# Substitutions in a minibinder against a Methanosarcina tetratricopeptide repeat protein

The starting design is a 66-residue, three-helix minibinder that lies against the helices of a Methanosarcina tetratricopeptide repeat protein, possibly a single domain of it.

Target: MARSKVKNLLLLKQIHSAVTQIKKGKLDKALDTLDKAEKSAKQAKSTDALYYILFTRGGILYSAKEYDRALKTYEKALKVGSELLENDPENTDYQHYMGTTLSNMGNLLRKKGEVDRAVESYSSARKIYSDLITKDPENAVYRSYAGENLNNYGYLLLEVGSPDSACEIQTEAVEIYEKLFEEKPDNLGYQAELSVALSQLGSCLKQQAPEDTESAKKTLERALEMQEKLLTQQPENEKLREATTLTKERLEGL

Starting binder: MSEFVEEIKEILEDVMDAPPDMIDALFHFIRFVVEEQIEDGRIDEAAAEVAERLADYYRRKHEDRR

Folding the sequences together gives this model.
């Protein structure tokens, strides 16, 4: 039994190597590295390492648009994460990993058009982050991930024509990112996520009350102002440019 | 400073621009690795403290860029 004990340092180095290989455009090599790491973690019965390897693999597959494989990998990660929580139910790190995995699955399921499953995944992530925030109300990481999940969830609700639910979700996201923005006004990510939350809130306000355009207009104009300022600071940010274009389209549709 | 601390720093520097979810998971896994190294007697408490401070510093730096 030559490999009955594999130290987590070796597994950490393998995860690092796979991330580096992806940055160099070597997808197949990165996946092969993670396959070897997964086998080693299983042999060592390192459930923690197995979770991190599966989560990393899922993220790589998602970035490569291998959505079916990413979803299957995230389902395995959830199973492993559930086992970790059974043995350590108060572990906030494991709870956090489950929340991020469920949120990513929601995004995947939305792209696949599986609406009911996407709602279930986003809702489960929302509950996990609500519980984490209750335990540690000042944790900016938990609040930020909660807000990101809400922005993606609200986007789905807008797509399927559920404006009352979308407004509820987007109001919560705005409240989260308003406070994060107040705490760290120079954090460009918080500003970007707040602008997305405002843009989506404006859109759901229009769907909710089509004859009352003033509230939607004010909300969308604030979002656009923030996005245009952010673009002067990040002119190469394609995600921000796409979000800004969407906000402009929403304003024009009033 | 120990070879371990330098390895952790190099890993953190290399992954600063990776997606937030992957970096966040990496930070937490580093904490498990530090505990294992202490348990095995491969690093002392001082090196463990430095490694944890480095991870925390790079996590904050990543959050500010986000």
């Amino acid at each position: 039994m030559a490999r009955s004990k594999v130290k987590n340092l070796l597994l950490l180095k393998q995860i690092h190597s796979a991330v580096t290989q992806i940055k160099k455009g070597k997808l197949d090599k990165a996946l092969d590295t993670l396959d070897k790491a997964e086998k080693s973690a299983k042999q060592a019965k390192s459930t923690d390492a197995l979770y991190y390897i599966l989560f990393t693999r899922g993220g790589i597959l998602y970035s490569a648009k291998e959505y079916d494989r990413a979803l299957k990998t995230y389902e395995k990660a959830l199973k492993v994460g559930s086992e970790l929580l059974e043995n350590d139910p108060e572990n906030t790190d494991y709870q956090h990993y489950m929340g991020t995995t469920l949120s990513n699955m929601g995004n995947l399921l939305r792209k696949k058009g599986e609406v009911d499953r996407a709602v279930e995944s986003y809702s489960s992530a929302r509950k996990i982050y609500s519980d984490l925030i209750t335990k540690d109300p000042e944790n900016a990481v938990y609040r930020s991930y909660a807000g990101e999940n809400l922005n993606n969830y609200g986007y789905l609700l807008l797509e399927v024509g559920s404006p009352d639910s979308a407004c509820e979700i987007q109001t919560e996201a705005v409240e989260i990112y308003e406070k994060l923005f107040e705490e760290k006004p120079d954090n460009l990510g918080y500003q970007a996520e707040l602008s997305v939350a405002l843009s989506q809130l404006g859109s759901c306000l229009k769907q909710q009350a089509p004859e009352d355009t003033e509230s939607a207009k004010k909300t969308l104009e604030r979002a656009l102002e923030m996005q245009e300022k952010l673009l002067t600071q990040q002119p190469e940010n394609e995600k921000l440019r796409e979000a800004t274009t969407l906000t402009k389209e929403r304003l024009e549709g009033l | 400073m120990s070879e371990f601390v330098e390895e952790i720093k190099e890993i953190l520097e290399d992954v600063m621009d990776a997606p937030p979810d992957m970096i966040d998971a990496l930070f937490h896994f580093i904490r498990f690795v530090v505990e294992e190294q202490i348990e095995d007697g491969r690093i002392d408490e001082a090196a463990a403290e430095v490694a944890e401070r480095l991870a925390d510093y790079y996590r904050r730096k990543h959050e500010d860029r986000r």

The binder's first helix runs along target Leu9, Leu12, His16 and Val19. Its second stretches from target Asn104, past Phe55 and Tyr52, to Asn8, while its terminal arginine pairs with target Glu148.

All structures and outcomes here are computed predictions, untested by experiment. Each mutant is built on and compared with the reference, the best design so far.

## E7K, D24E and R31K

Binder Glu7 and Arg31 form salt bridges with target Lys13 and Asp93, and binder Asp24 hydrogen-bonds to target His96. With all three replaced, the mutant is far inferior by the score. No reliable binding mode emerges. Placing lysine opposite lysine plausibly turns attraction into repulsion, although the two conservative substitutions may also contribute.

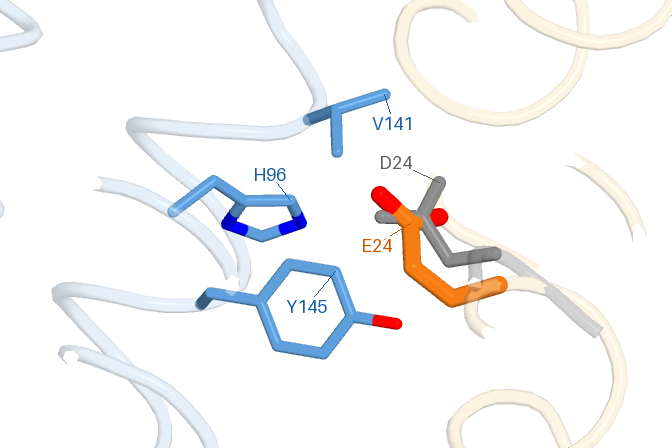
D24E near target His96, Val141 and Tyr145, with the mutant overlaid on the earlier pose (old side chain gray, new orange, target blue). Dashes in these pictures mark polar contacts in a single prediction; a bond that most other predictions lack is treated as absent in the text.

## H28I, F32K and D40A

Binder His28 rests against target Tyr97, Phe32 against target Asp48, Tyr52 and Tyr94, and Asp40 pairs with target Lys7. The mutant is superior by the score and becomes the reference. Ile28 contacts target Asp93 and Tyr97, while Lys32 lies against target Asp48 and hydrogen-bonds to Tyr94. A positive side chain probably suits this acidic neighborhood, and the combination tolerates losing the Asp40 salt bridge.

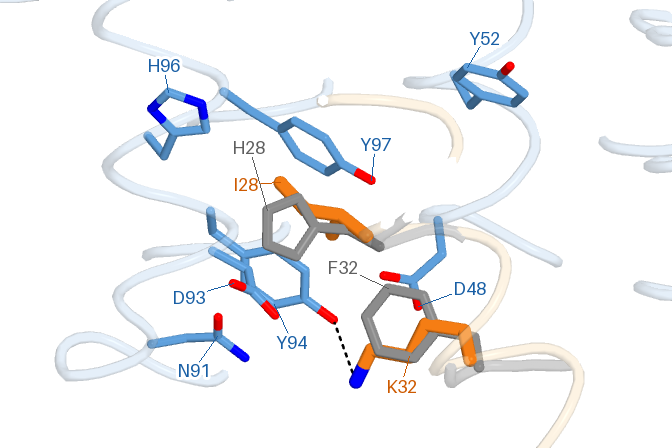
F32K and H28I among target Asp48, Asp93, Tyr94 and Tyr97.

## M22L

Binder Met22, which sits over target Gly59, becomes leucine. The score is essentially unchanged, so methionine stays. Leu22 adds target Ile60, but binder Phe4, Pro20 and Asp21 lose contacts as others form. Gains and losses may simply cancel.

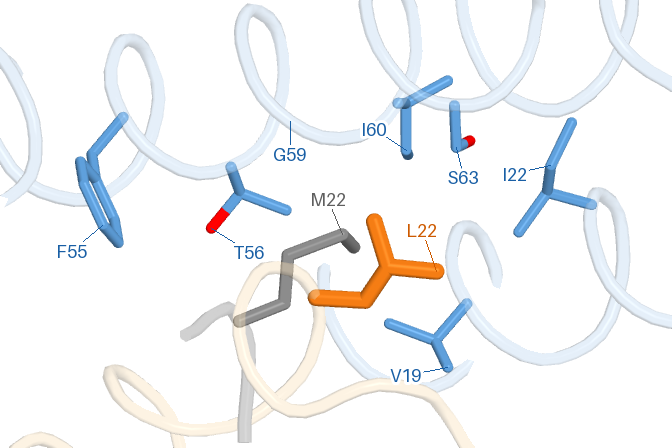
M22L beside target Gly59 and Ile60.

## P19L, D21L and E36W

Binder Pro19 is a loop residue with no lasting target contact. Asp21 hydrogen-bonds to target Asn104 and touches Phe55 and Tyr145, while Glu36 hydrogen-bonds to the target backbone from Lys7 to Leu9. By the score, this mutant is greatly inferior. Leu19 reaches target Ile60, but Leu21 disengages, and Trp36 lies against target Lys5, Asn8 and Asp48 without those backbone bonds. The added hydrophobic surface apparently cannot replace two polar anchors.

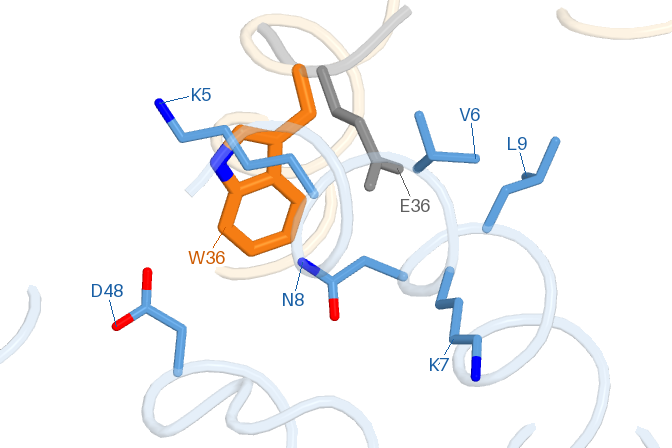
E36W beside target Lys5, Asn8 and Asp48.

## V15I, L26V and F29M

Binder Val15 touches target Val19, Leu26 touches target Tyr52, and Phe29 nestles among target Asn8, Leu12, Asp48, Ala49 and Tyr52. The mutant scores about level with the reference and is set aside. Ile15 keeps its partner, Val26 only grazes the target, and Met29 meets target Asn8, Leu11 and Tyr52. Flexible, nonpolar methionine seems a workable substitute for the ring in this combination.

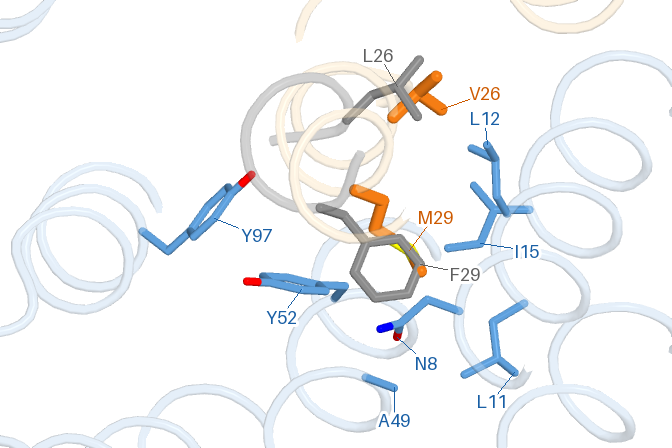
F29M and L26V near target Leu11, Leu12 and Tyr52.

## E7N, I28E, E36L and D64K

Binder Glu7 and Asp64 pair with target Lys13 and Lys184, Ile28 contacts target Asp93 and Tyr97, and Glu36 binds the target backbone. The result is markedly inferior by the score, and the complex cannot be placed with confidence. Several explanations compete: Asn7 and Leu36 discard carboxylates, while Glu28 and Lys64 would each face a like charge.

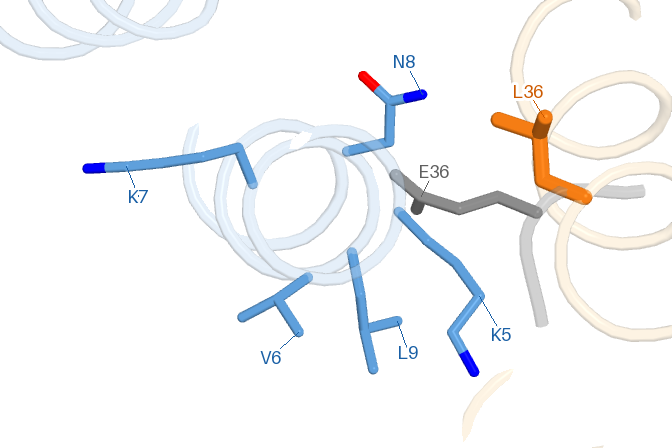
E36L beside target Lys7, Asn8 and Leu9.

## V15Y, E36Q and R66K

Binder Val15 contacts target Val19, Glu36 binds the target backbone, and Arg66 bonds to target Ser144, Glu148 and Gly189. The score rates this mutant inferior. Tyr15 gains a hydrogen bond to target Tyr52 and Gln36 bonds extensively to the backbone, but Lys66 makes only glancing contacts. The salt bridge from binder Asp17 to target Lys23 also disappears. Lysine may be unable to reproduce arginine's network of bonds.

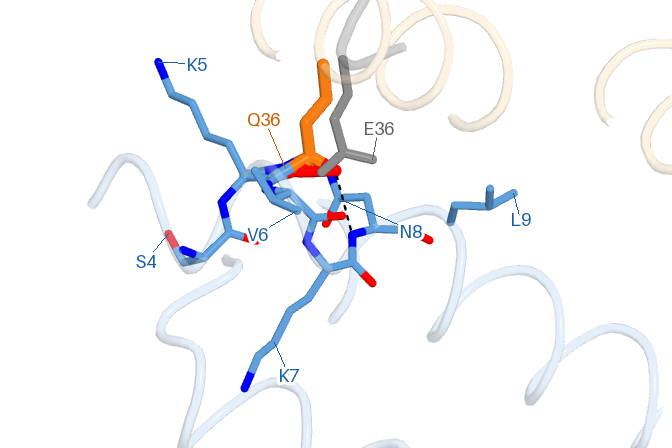
E36Q along the target segment from Ser4 to Leu9.

## V15N

Binder Val15, against target Val19 at the end of the first helix, becomes asparagine. This single substitution is superior by the score and is carried forward. Asn15 merely brushes target His16, Val19 and Lys23, so its own contacts do not explain the gain. A small repositioning may be responsible, since binder Met22 now reaches target Phe55 and binder Gln37 reaches target Leu9.

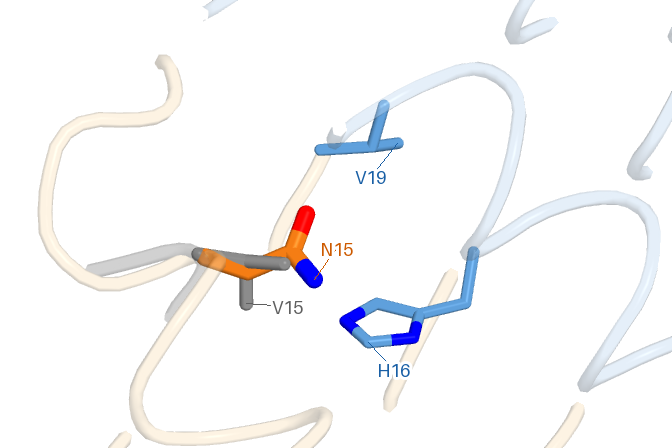
V15N near target His16 and Val19.

## L26A, E36D and A55L

Binder Leu26 touches target Tyr52, Glu36 binds the target backbone from Lys7 to Leu9, and Ala55, in the third helix, has no stable target contact. Together the substitutions give a superior score and a new reference. Ala26 retains its partner, Asp36 hydrogen-bonds to target Asn8, and Leu55 stays off the interface. Binder Ile30 now meets target Leu12, and binder Glu39 pairs with target Lys5. Shorter side chains may let the second helix settle more closely, though no substitution is isolated.

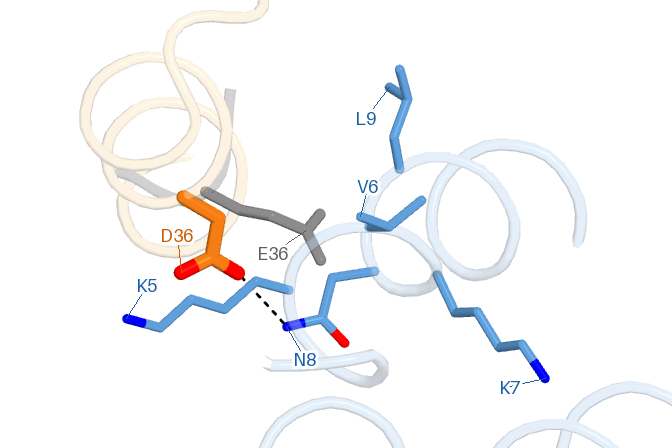
E36D beside target Lys5 and Asn8.

## F29Y, V33I and E63K

Binder Phe29 and Val33 share target Asn8 and Leu12, with Val33 also touching Leu9, while binder Glu63 rests on target Val141. This mutant proves far inferior by the score. Tyr29 and Ile33 both lose target Asn8, as does binder Asp36, although Lys63 keeps its partner. The extra hydroxyl and methyl groups may crowd a snug site.

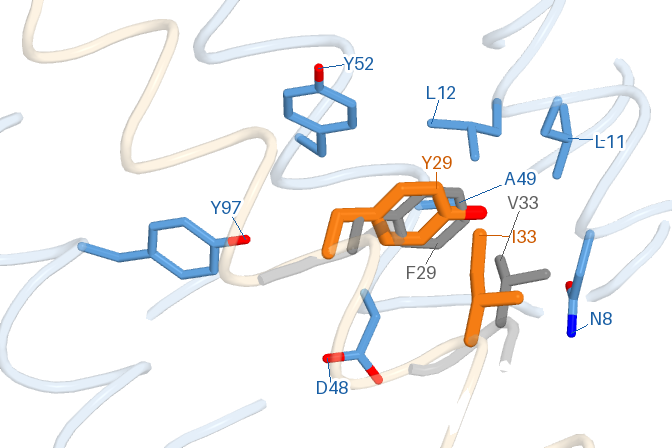
F29Y and V33I near target Asn8, Leu12 and Tyr52.

## F29G, R42M and R66F

Binder Phe29 sits between target Leu12 and Tyr52, loop residue Arg42 grazes target Val6, and Arg66 bonds to target Ser144, Glu148 and Asn187. The score places the mutant far below the reference, and no dependable docking is predicted. Glycine would leave a cavity and destabilize the helix, while phenylalanine cannot form a salt bridge. Either could account for the result.

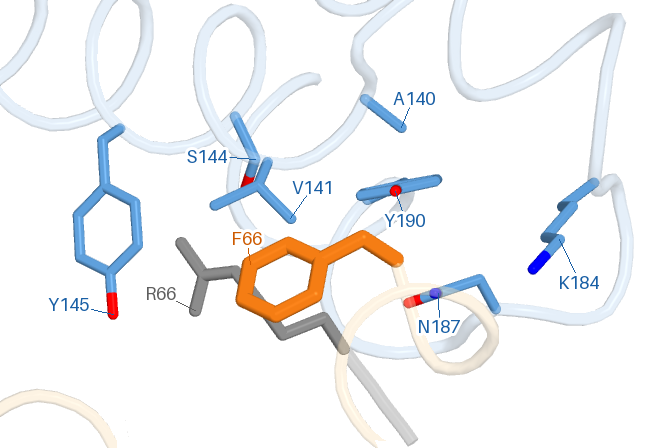
R66F near target Ser144, Tyr145 and Asn187.

## V5A, E10K and P20Y

Binder Val5 has no persistent target partner, Glu10 touches target His16, and the backbone of Pro20 hydrogen-bonds to target Tyr145. The mutant is neither superior nor inferior by the score, and the reference stands. Lys10 and Tyr20 preserve the same interactions, suggesting that neither interaction depends much on the original side chain.

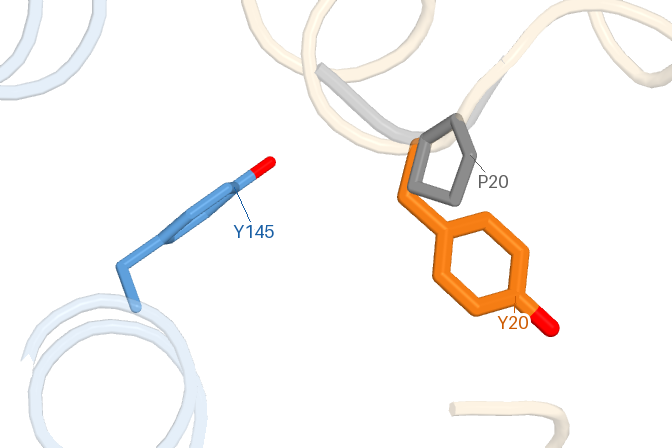
P20Y beside target Tyr145.

## E10D, I11V, D14E and A26I

Binder Glu10, Ile11 and Asp14 surround target His16. Ile11 also touches target Leu12, Asp14 pairs with target Lys23, and Ala26 meets target Tyr52. By the score, the mutant is inferior by a wide margin. Val11 and Ile26 keep their partners, but Asp10 nearly loses target His16 and Glu14 loses the salt bridge. Binder Val33 and Gln37 also shed contacts. Altered reach in the first helix, or bulk at position 26, may disturb the fit.

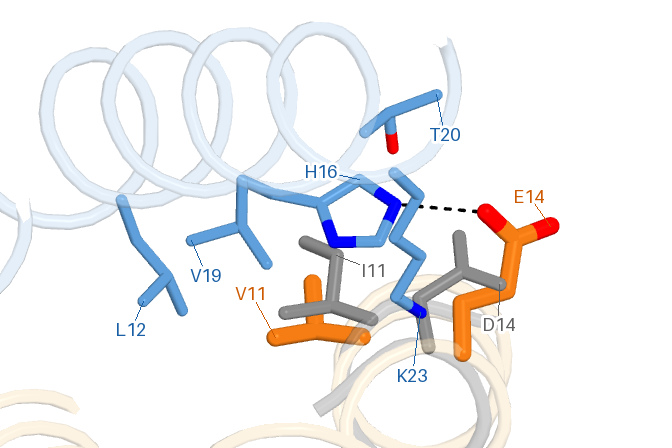
D14E and I11V near target Leu12, His16 and Lys23.

## F4H, A26L and F29H

Binder Phe4 lies against target Leu9, Ala26 against target Tyr52, and Phe29 between target Leu12 and Tyr52. The mutant's score is far inferior, and its placement on the target is uncertain. Because earlier references carry Leu26, the histidines are the likelier cause: their polar rings are poor partners for leucine.

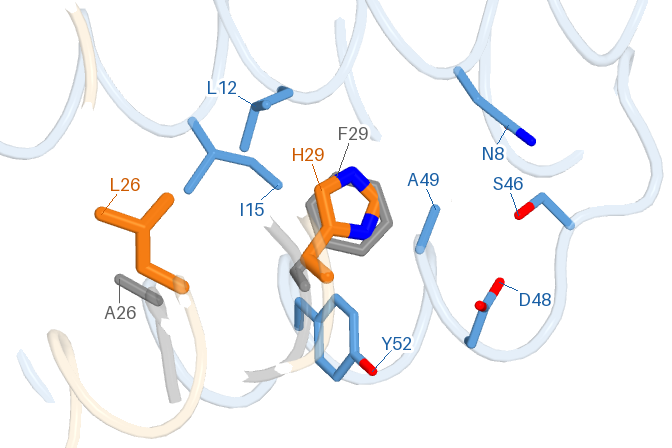
F29H and A26L near target Leu12, Ala49 and Tyr52.

## D21I, E39T and D64Q

Binder Asp21 hydrogen-bonds to target Asn104, while Glu39 and Asp64 pair with target Lys5 and Lys184. Replacing all three acids yields a greatly inferior score. Each new side chain makes only marginal contact. Losing these widely spaced polar interactions probably loosens the whole interface, although their separate contributions are unknown.

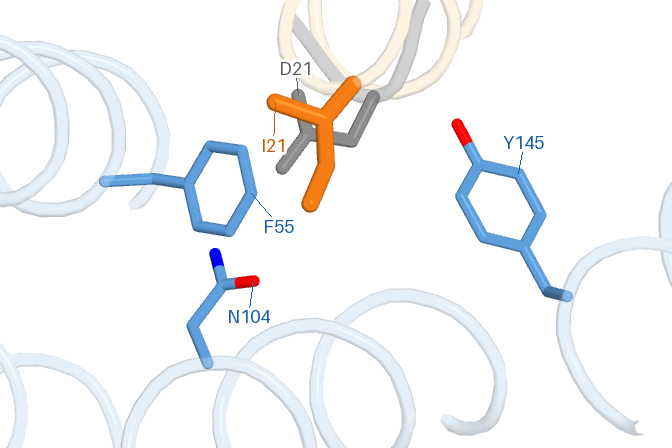
D21I near target Phe55, Asn104 and Tyr145.

## E3R, E10K, A18M and P20Y

Binder Glu3 and loop residue Ala18 have no regular target contacts, Glu10 touches target His16, and Pro20 bonds through its backbone to target Tyr145. Superior by the score, this mutant becomes the reference. Met18 reaches target Val19 and Ile22, Tyr20 lies against target Tyr145, and Lys10 keeps its partner. E10K and P20Y brought no gain alongside V5A, so the new hydrophobic contact of Met18 is an attractive explanation. Arg3 remains off the interface but could act indirectly.

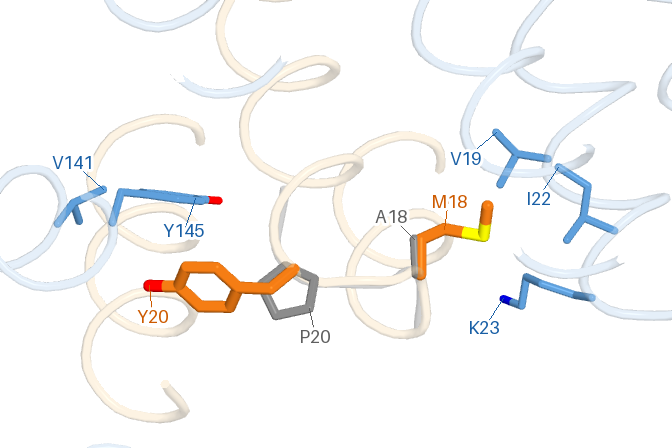
A18M and P20Y near target Val19, Ile22 and Tyr145.

## M22L, I28H and Q37R

Binder Met22 contacts target Thr56 and Gly59, Ile28 contacts target Asp93 and Tyr97, and Gln37 touches target Leu9. The mutant is inferior by the score. Leu22 shifts to target Phe55, while His28 and Arg37 keep the same partners, so contacts explain little. M22L was neutral in an earlier background, which tentatively implicates the other two substitutions.

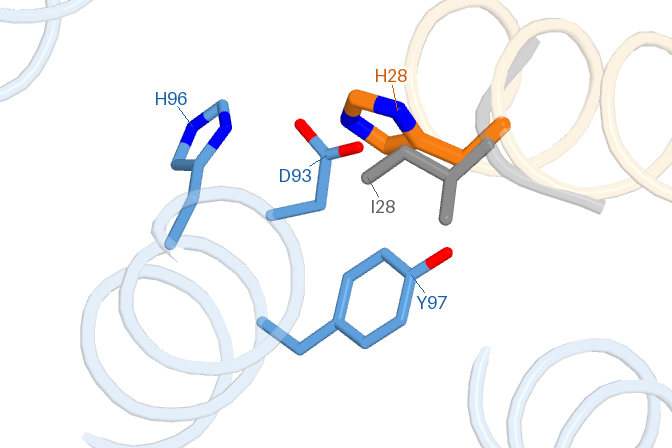
I28H near target Asp93, His96 and Tyr97.

## What the target asks of a binder

The best design carries E3R, E10K, V15N, A18M, P20Y, L26A, H28I, F32K, E36D, D40A and A55L. It is far superior to the start by the score, and its interface is predicted with confidence.

Final binder: MSRFVEEIKKILEDNMDMPYDMIDAAFIFIRKVVEDQIEAGRIDEAAAEVAERLLDYYRRKHEDRR

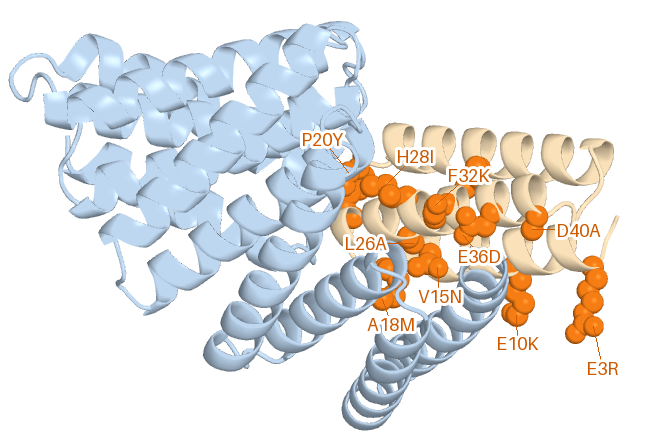
The final complex, with the target pale blue, the binder pale orange and side chains that differ from the start as orange spheres.

The predictions favor a nonpolar center fitted to target Leu9, Leu12 and Tyr52, supplied by binder Phe4, Ile11, Ala26, Phe29 and Val33. Methionine appears tolerable at position 29, whereas tyrosine, histidine and glycine occur only in far inferior mutants. Around this center, the favored binder residues are Ile28 against target Tyr97, Met18 against target Val19 and Ile22, and Lys32 beside target Asp48. Asparagine at binder position 15 is the one gain traced to a single substitution.

At the rim, the predictions favor complementary charges and hydrogen bonds. Binder acids at positions 7, 14, 17, 39 and 64 meet target lysines, binder Arg31 and Arg66 meet target Asp93 and Glu148, and binder Asp21 and Asp36 bond to target Asn104 and Asn8. Most of these preferences are inferred from combined substitutions. With that caution, the predictions argue against hydrophobic residues at binder positions 21 and 36, like charges facing each other, crowding near target Asn8, and replacing the terminal arginine.